# Mutating a minibinder against a DinB-like domain-containing protein

The target is a DinB-like domain-containing protein from Actinomycetota.

Target sequence: MILADLQSRLRIALTNTLVEEWTLFTPTTGTSRPSARTIAFHLGWYLRQTVERTWSVDSEYDRSGMVLEQAVQFDGDTRHVPDLIVHQRGLLGPEHNLLLAHVSVDEASGPDDVPELSSAQALQRRFGYRYAMLLDLRLHVEGRRASVTPYWQWATLEKGAESPEPVAVYTPRVLAEITERARRAGD

Starting binder sequence: MEFTKETLKDLAYLMYSYANMYRDAKKNSGDKENAEKAKRYKAGMKALELFVKNYFKDKEKAEIMSKIFEAAENGEDELFEKELEKALRS

All structures and outcomes here are computed predictions rather than measurements, and real binding may differ.

## 1. Tyr16Met

Q: Tyr16, in binder helix 1, has no steady contact with the target. Does Tyr16Met raise, lower or preserve binding relative to the parent sequence (the best design so far, here the starting one)?

A: It lowers predicted binding. Met16 reaches target Thr50, while binder Met1 loses contact with target Ile178. The exchange may be unfavorable, but the contacts do not settle why.

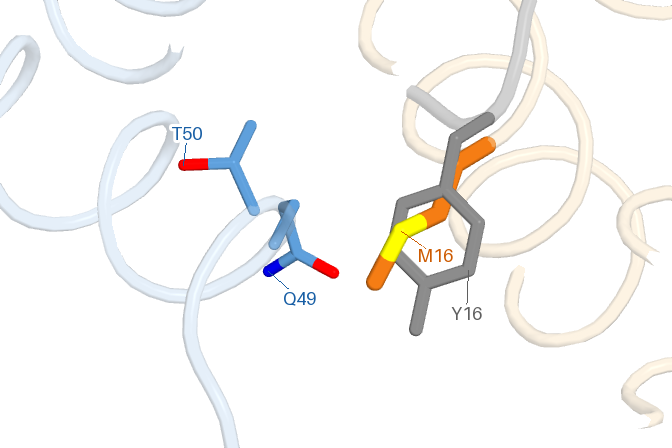
Tyr16Met, with the old side chain in gray, the new one in orange, and target Gln49 and Thr50 in blue. Only one of the repeated predictions is pictured each time, with dashes for its possible hydrogen bonds; the description keeps to bonds found in a majority of the models.

## 2. Phe51Tyr

Q: Phe51, in binder helix 2, rests against target Ile178. Does the Phe51Tyr mutant bind more tightly or more loosely than the parent sequence?

A: Neither; it is predicted to bind about as well, and Phe51 stays. Tyr51 has no steady target contact, and binder Tyr41 no longer lies against target Glu20. The contacts do not explain why these losses are tolerated.

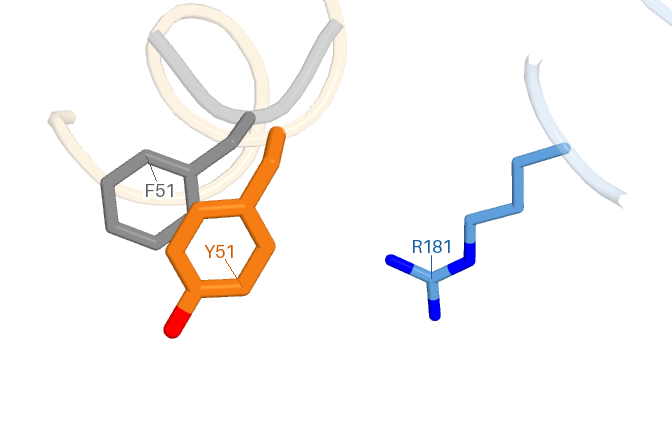
Phe51Tyr near target Arg181, with the old binder laid onto the new pose.

## 3. Tyr13Phe + Arg40Tyr + Tyr41Asn

Q: Binder Tyr13, in helix 1, grazes target Ser8, Arg9 and Ile12. In binder helix 2, Arg40 forms a salt bridge with target Glu20, and Tyr41 lies against that glutamate and hydrogen-bonds to it. What is Tyr13Phe + Arg40Tyr + Tyr41Asn likely to do to binding?

A: It is expected to diminish it greatly. The mutant cannot be placed reliably on the target. Losing the Tyr13 hydroxyl or altering the partners of target Glu20 could be responsible, but the mutations cannot be separated here.

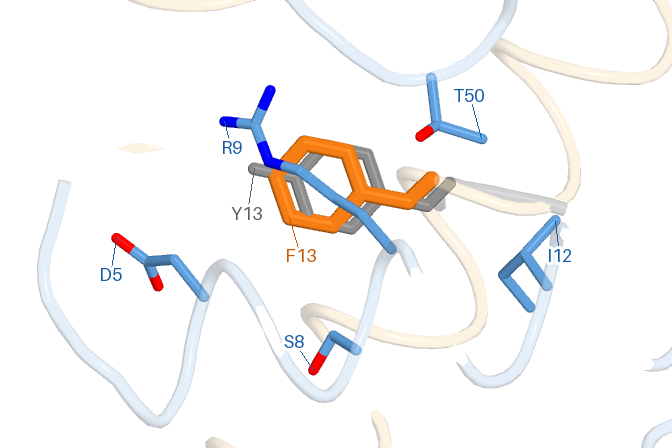
Tyr13Phe among target Asp5, Ser8, Arg9, Ile12 and Thr50.

## 4. Gly44Arg

Q: Gly44, in binder helix 2, makes no lasting target contact. Compared with the parent sequence, does Gly44Arg improve binding?

A: Yes, predicted binding improves greatly. Arg44 forms a salt bridge with target Glu20, so the gain probably comes from a long, positive side chain reaching an acid that glycine cannot. This mutant becomes the parent sequence.

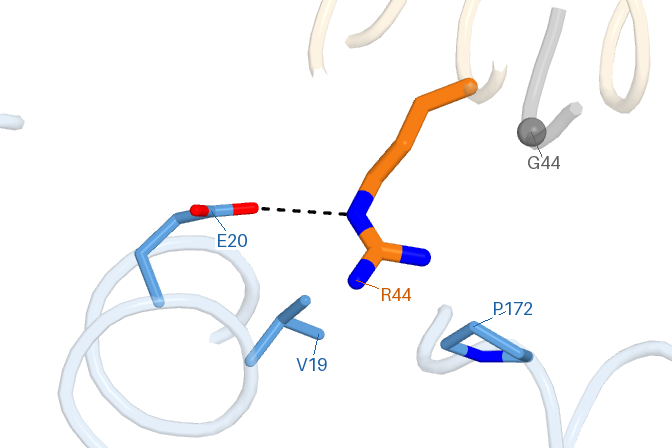
Gly44Arg beside target Val19, Glu20 and Pro172.

## 5. Asp24Gly

Q: Asp24, in binder helix 1, has no regular partner on the target. Does binding get worse or better with Asp24Gly?

A: Most likely neither, according to the prediction. Gly24 has no partner either, which suggests the position contributes little to the interface. The parent sequence is unchanged.

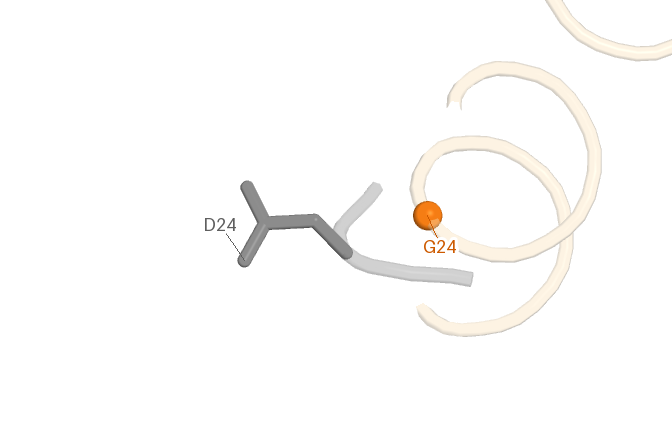
Asp24Gly, with no target residue close enough to be drawn.

## 6. Thr7Gln

Q: Thr7, in binder helix 1, brushes target Tyr170. Indicate whether Thr7Gln raises, lowers or preserves binding.

A: It preserves predicted binding and is not kept. Gln7 meets target Tyr170 just as lightly, and a new contact between binder Phe3 and target Ile178 brings no evident benefit. Position 7 appears peripheral.

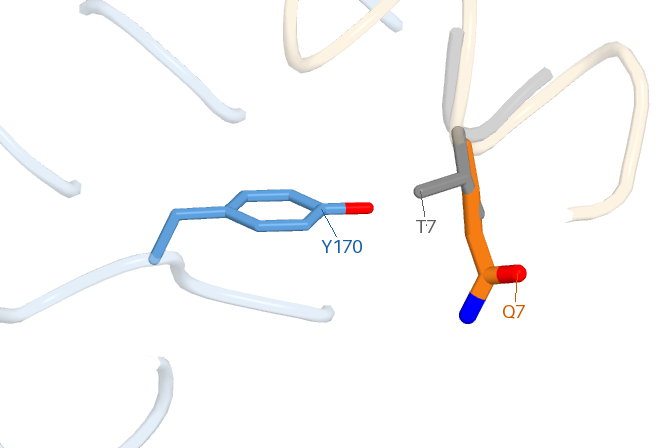
Thr7Gln next to target Tyr170.

## 7. Lys9Arg + Leu14Tyr + Arg44Lys

Q: In binder helix 1, Lys9 touches target Ser8 and forms a salt bridge with target Asp5, while Leu14 sits against target Ile12. Binder Arg44 pairs with target Glu20. Does Lys9Arg + Leu14Tyr + Arg44Lys make binding tighter or looser?

A: Tighter, as modelled, and all three mutations enter the parent sequence. Arg9 keeps the lysine's contacts and adds target Ala4. Tyr14 lies across target Ile12, Thr15 and Tyr170 and hydrogen-bonds to the Tyr170 backbone. Lys44 only skims target Val19, Glu20 and Pro172, but binder Tyr18 now rests against that glutamate and hydrogen-bonds to it. Binder Asp10 also gains a backbone hydrogen bond to target Ser8.

The fuller fit along helix 1 plausibly outweighs the lost salt bridge, though no single mutation can take the credit.

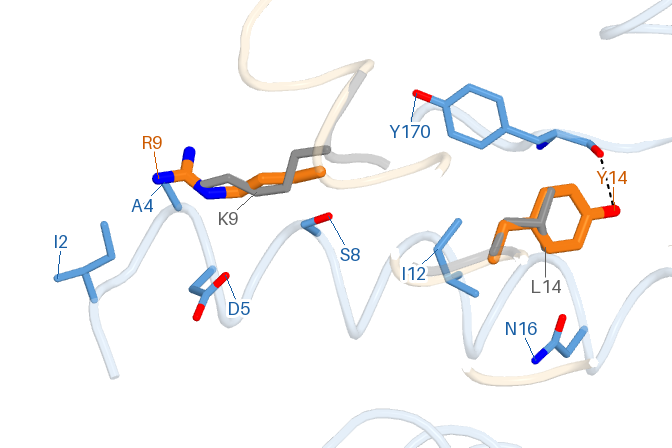
Leu14Tyr and Lys9Arg with target residues including Ala4, Asp5, Ser8, Ile12 and Tyr170.

## 8. Phe51Lys

Q: Binder Phe51 now nestles against target Leu175 and Ile178. What is Phe51Lys likely to do to binding?

A: It is predicted to diminish it sharply. Lys51 holds no steady target contact, and the binder adopts a different pose. A charged side chain is probably a poor match for this hydrophobic patch.

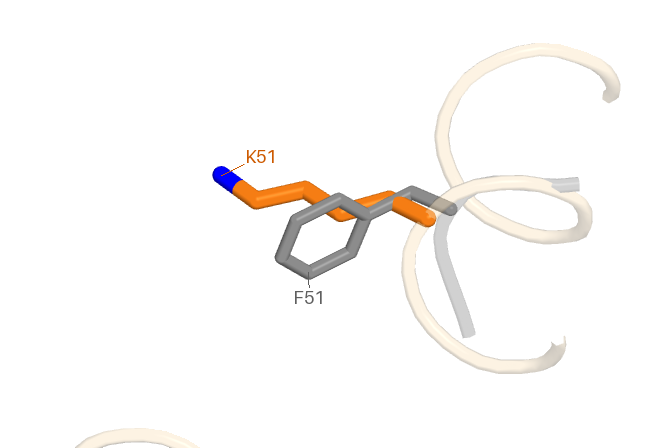
Phe51Lys, with the old binder laid onto the new pose and no target residue near enough to be drawn.

## 9. Tyr13Arg

Q: Binder Tyr13 now lies against target Ser8 and Arg9, with a hydrogen bond to the latter. Does Tyr13Arg improve binding over the parent sequence?

A: No, predicted binding declines steeply. Arg13 forms a salt bridge with target Asp5 and touches target Arg9 and Ile12, bringing its positive charge close to that of the target arginine. Binder Arg9 gains contact with target Asp5, while binder Asp10 loses its backbone hydrogen bond to target Ser8. Repulsion and the loss of the tyrosine probably cost more than the new salt bridge returns.

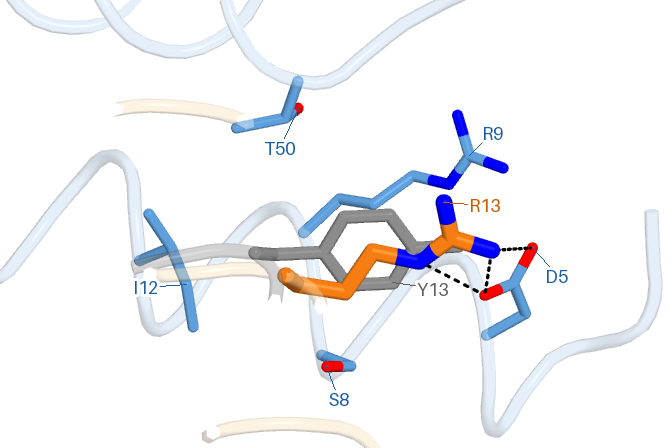
Tyr13Arg among target Asp5, Ser8, Arg9, Ile12 and Thr50.

## 10. Arg40Tyr

Q: Binder Arg40 forms a salt bridge with target Glu20. Does binding get worse or better with Arg40Tyr alone?

A: Most likely neither; predicted binding is about level, and Arg40 stays. Tyr40 leans on target Glu20 and hydrogen-bonds to it, which may compensate for the salt bridge. This points toward the other mutations in mutant 3 as the cause of its decline, although the parent sequence has changed since then.

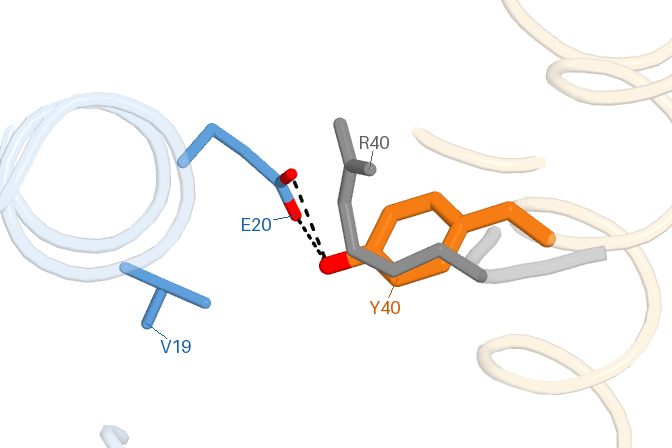
Arg40Tyr beside target Val19 and Glu20.

## 11. Asp10Trp + Ser17Tyr + Phe51Gln

Q: Asp10, in binder helix 1, hydrogen-bonds to target Ser8 and Tyr170 and forms a salt bridge with target Arg11. Ser17, on the same helix, hydrogen-bonds to target Asn16, and binder Phe51 touches target Leu175 and Ile178. Indicate whether Asp10Trp + Ser17Tyr + Phe51Gln raises, lowers or preserves binding.

A: It lowers predicted binding by a wide margin, and no dependable arrangement of the complex emerges. Bulky rings replace small polar groups, and an amide replaces a hydrophobic ring. Any of these changes could contribute.

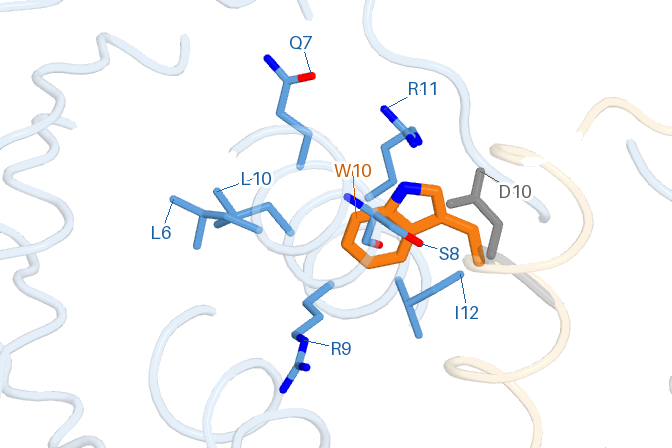
Asp10Trp near target residues Leu6 through Ile12, with the mutant laid onto the earlier design's pose.

## 12. Arg9Ile

Q: Binder Arg9 runs along target Ala4 and Ser8 and forms a salt bridge with target Asp5. Does the Arg9Ile mutant bind more tightly or more loosely?

A: Far more loosely, in the prediction. Ile9 keeps only a faint contact with target Ser8, the pose shifts, and binder Tyr13 comes away from that serine. A short, uncharged side chain cannot pair with target Asp5, so the binder probably loses an anchor.

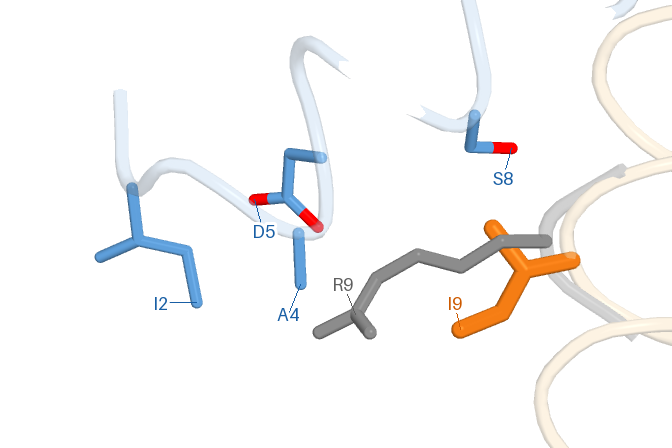
Arg9Ile near target Ile2, Ala4, Asp5 and Ser8.

## 13. Tyr18Glu

Q: Tyr18, in binder helix 1, rests against target Glu20 and hydrogen-bonds to it. What is Tyr18Glu likely to do to binding?

A: Likely nothing, as modelled, so Tyr18 stays. Glu18 just reaches target Asn16, and binder Phe51 loses target Leu175. However, binder Ser17 meets target Gln49, and binder Lys44 and Glu81 form salt bridges with target Glu20 and Arg9, respectively. Gains and losses may cancel.

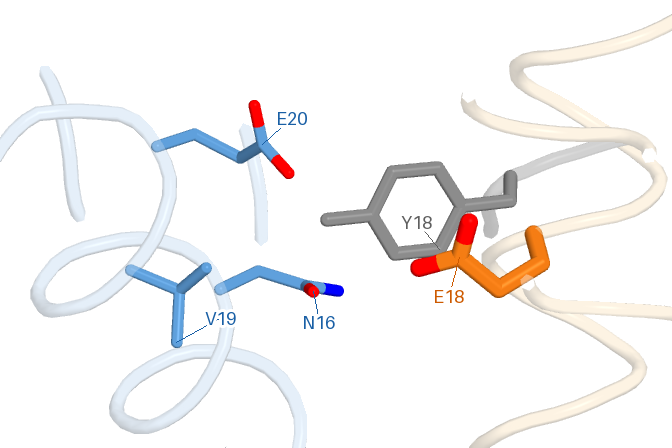
Tyr18Glu near target Asn16, Val19 and Glu20.

## 14. Glu6Ser + Tyr14Ser + Tyr16Phe

Q: Along binder helix 1, Glu6 forms a salt bridge with target Arg11; Tyr14 covers target Ile12, Thr15 and Tyr170; and Tyr16 now touches target Thr50. Does Glu6Ser + Tyr14Ser + Tyr16Phe improve binding?

A: No, predicted binding declines. Ser6 hydrogen-bonds to target Arg11, Ser14 scarcely reaches target Ile12, and Phe16 contacts target Thr50 and Val51. Binder Tyr18 and Phe51 lose target Glu20 and Leu175, respectively, while binder Ser17 gains target Gln49 and binder Lys44 pairs with target Glu20. Removing the Tyr14 ring and the Glu6 charge is a plausible cause, but neither change is isolated.

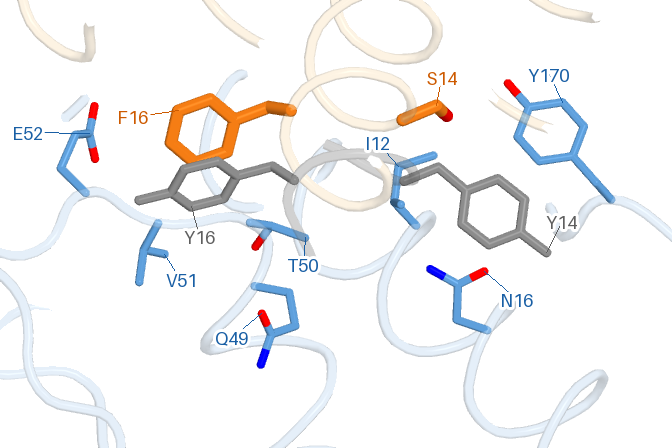
Tyr14Ser and Tyr16Phe with target residues including Ile12, Thr50, Val51 and Tyr170.

## 15. Tyr55Lys

Q: Tyr55, in binder helix 2, sits against target Ile178 and Ala182. Does binding get worse or better with Tyr55Lys?

A: Worse, according to the prediction. Lys55 retains only target Ala182, and binder Phe51 loses target Leu175. Lysine probably covers this nonpolar surface less well than a ring does, and a new salt bridge from binder Glu81 to target Arg9 does not make up the difference.

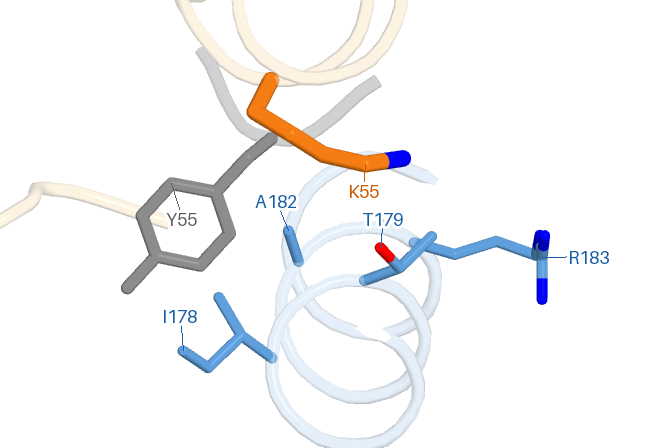
Tyr55Lys near target Ile178, Thr179, Ala182 and Arg183.

## 16. Tyr13Lys

Q: Binder Tyr13 contacts target Ser8 and Arg9 and hydrogen-bonds to that arginine. Indicate whether Tyr13Lys raises, lowers or preserves binding.

A: It lowers predicted binding severely, leaving the binder's placement uncertain. As with Tyr13Arg, the likely problem is trading an aromatic ring for a positive charge beside target Arg9.

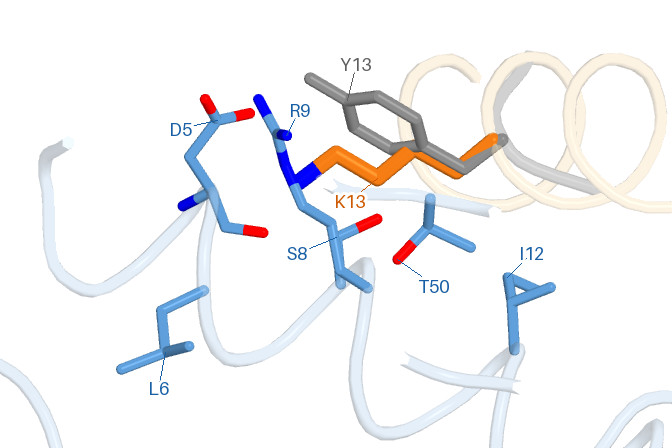
Tyr13Lys near target Asp5, Ser8, Arg9, Ile12 and Thr50, with the mutant laid onto the earlier design's pose.

## 17. Tyr16Met

Q: In the current parent sequence, binder Tyr16 rests on target Thr50. Does Tyr16Met make binding tighter or looser here?

A: Tighter, as modelled, and this mutant becomes the parent sequence. Met16 keeps the contact with target Thr50, binder Tyr13 now reaches that threonine too, and binder Glu81 forms a salt bridge with target Arg9.

The same mutation lowers predicted binding in mutant 1, where Met16 also touches target Thr50, so that contact alone cannot explain the gain. The flexible methionine may help its neighbors settle only once the other retained mutations are present.

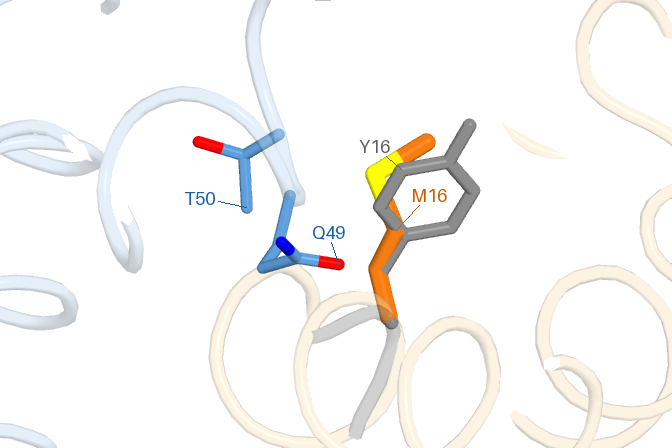
Tyr16Met beside target Gln49 and Thr50.

## 18. Asp10Ile

Q: Binder Asp10 fits against target Arg11 and Tyr170, forming a salt bridge with the arginine and hydrogen bonds to target Ser8 and Tyr170. What is Asp10Ile likely to do to binding?

A: It is expected to diminish it drastically, and no trustworthy pose is found. The isoleucine side chain offers neither charge nor hydrogen bonds, which suggests that the polar network around the aspartate helps position the binder.

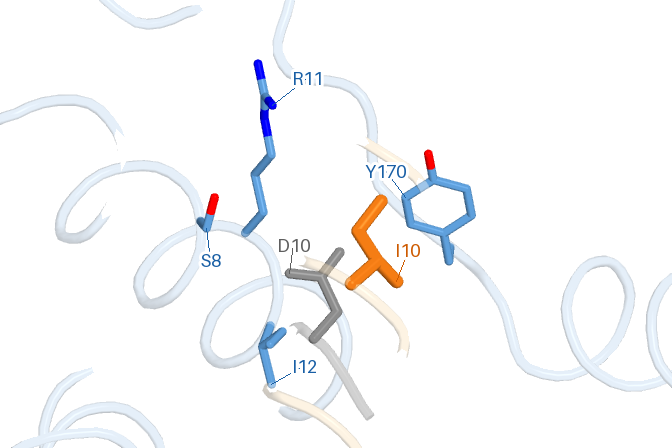
Asp10Ile among target Ser8, Arg11, Ile12 and Tyr170.

## What the predictions favor

The best design is mutant 17, which carries Lys9Arg + Leu14Tyr + Tyr16Met + Gly44Lys and is predicted to bind far better than the starting sequence.

Final binder sequence: MEFTKETLRDLAYYMMSYANMYRDAKKNSGDKENAEKAKRYKAKMKALELFVKNYFKDKEKAEIMSKIFEAAENGEDELFEKELEKALRS

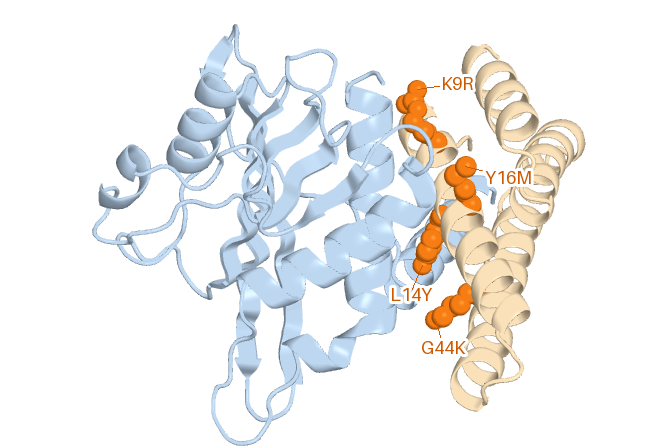
The whole final complex, with the target in pale blue, the binder in pale orange and the side chains that differ from the start as orange spheres.

Binder helix 1 carries most of the interface. The predictions favor a long, positive side chain at position 9 for target Asp5, and aspartate at 10 for target Ser8, Arg11 and Tyr170. They favor tyrosine at 13, against target Ser8 and Arg9, and at 14, across target Ile12, Thr15 and Tyr170, although position 14 is only ever changed alongside others. Methionine at 16, facing target Thr50, helps only in the later parent sequence.

On binder helix 2, the predictions favor aromatic rings at 51 and 55 for the nonpolar surface of target Leu175, Ile178 and Ala182. Target Glu20 accepts positive or hydrogen-bonding partners with some latitude: arginine at binder position 44 is far better than glycine, the final design carries lysine there, and positions 18 and 40 each tolerate a substitution.

The changes to avoid, on these predictions, are replacing the charges at binder positions 9 and 10 with hydrophobic side chains, placing a positive charge at 13, and putting lysine in place of the rings at 51 or 55.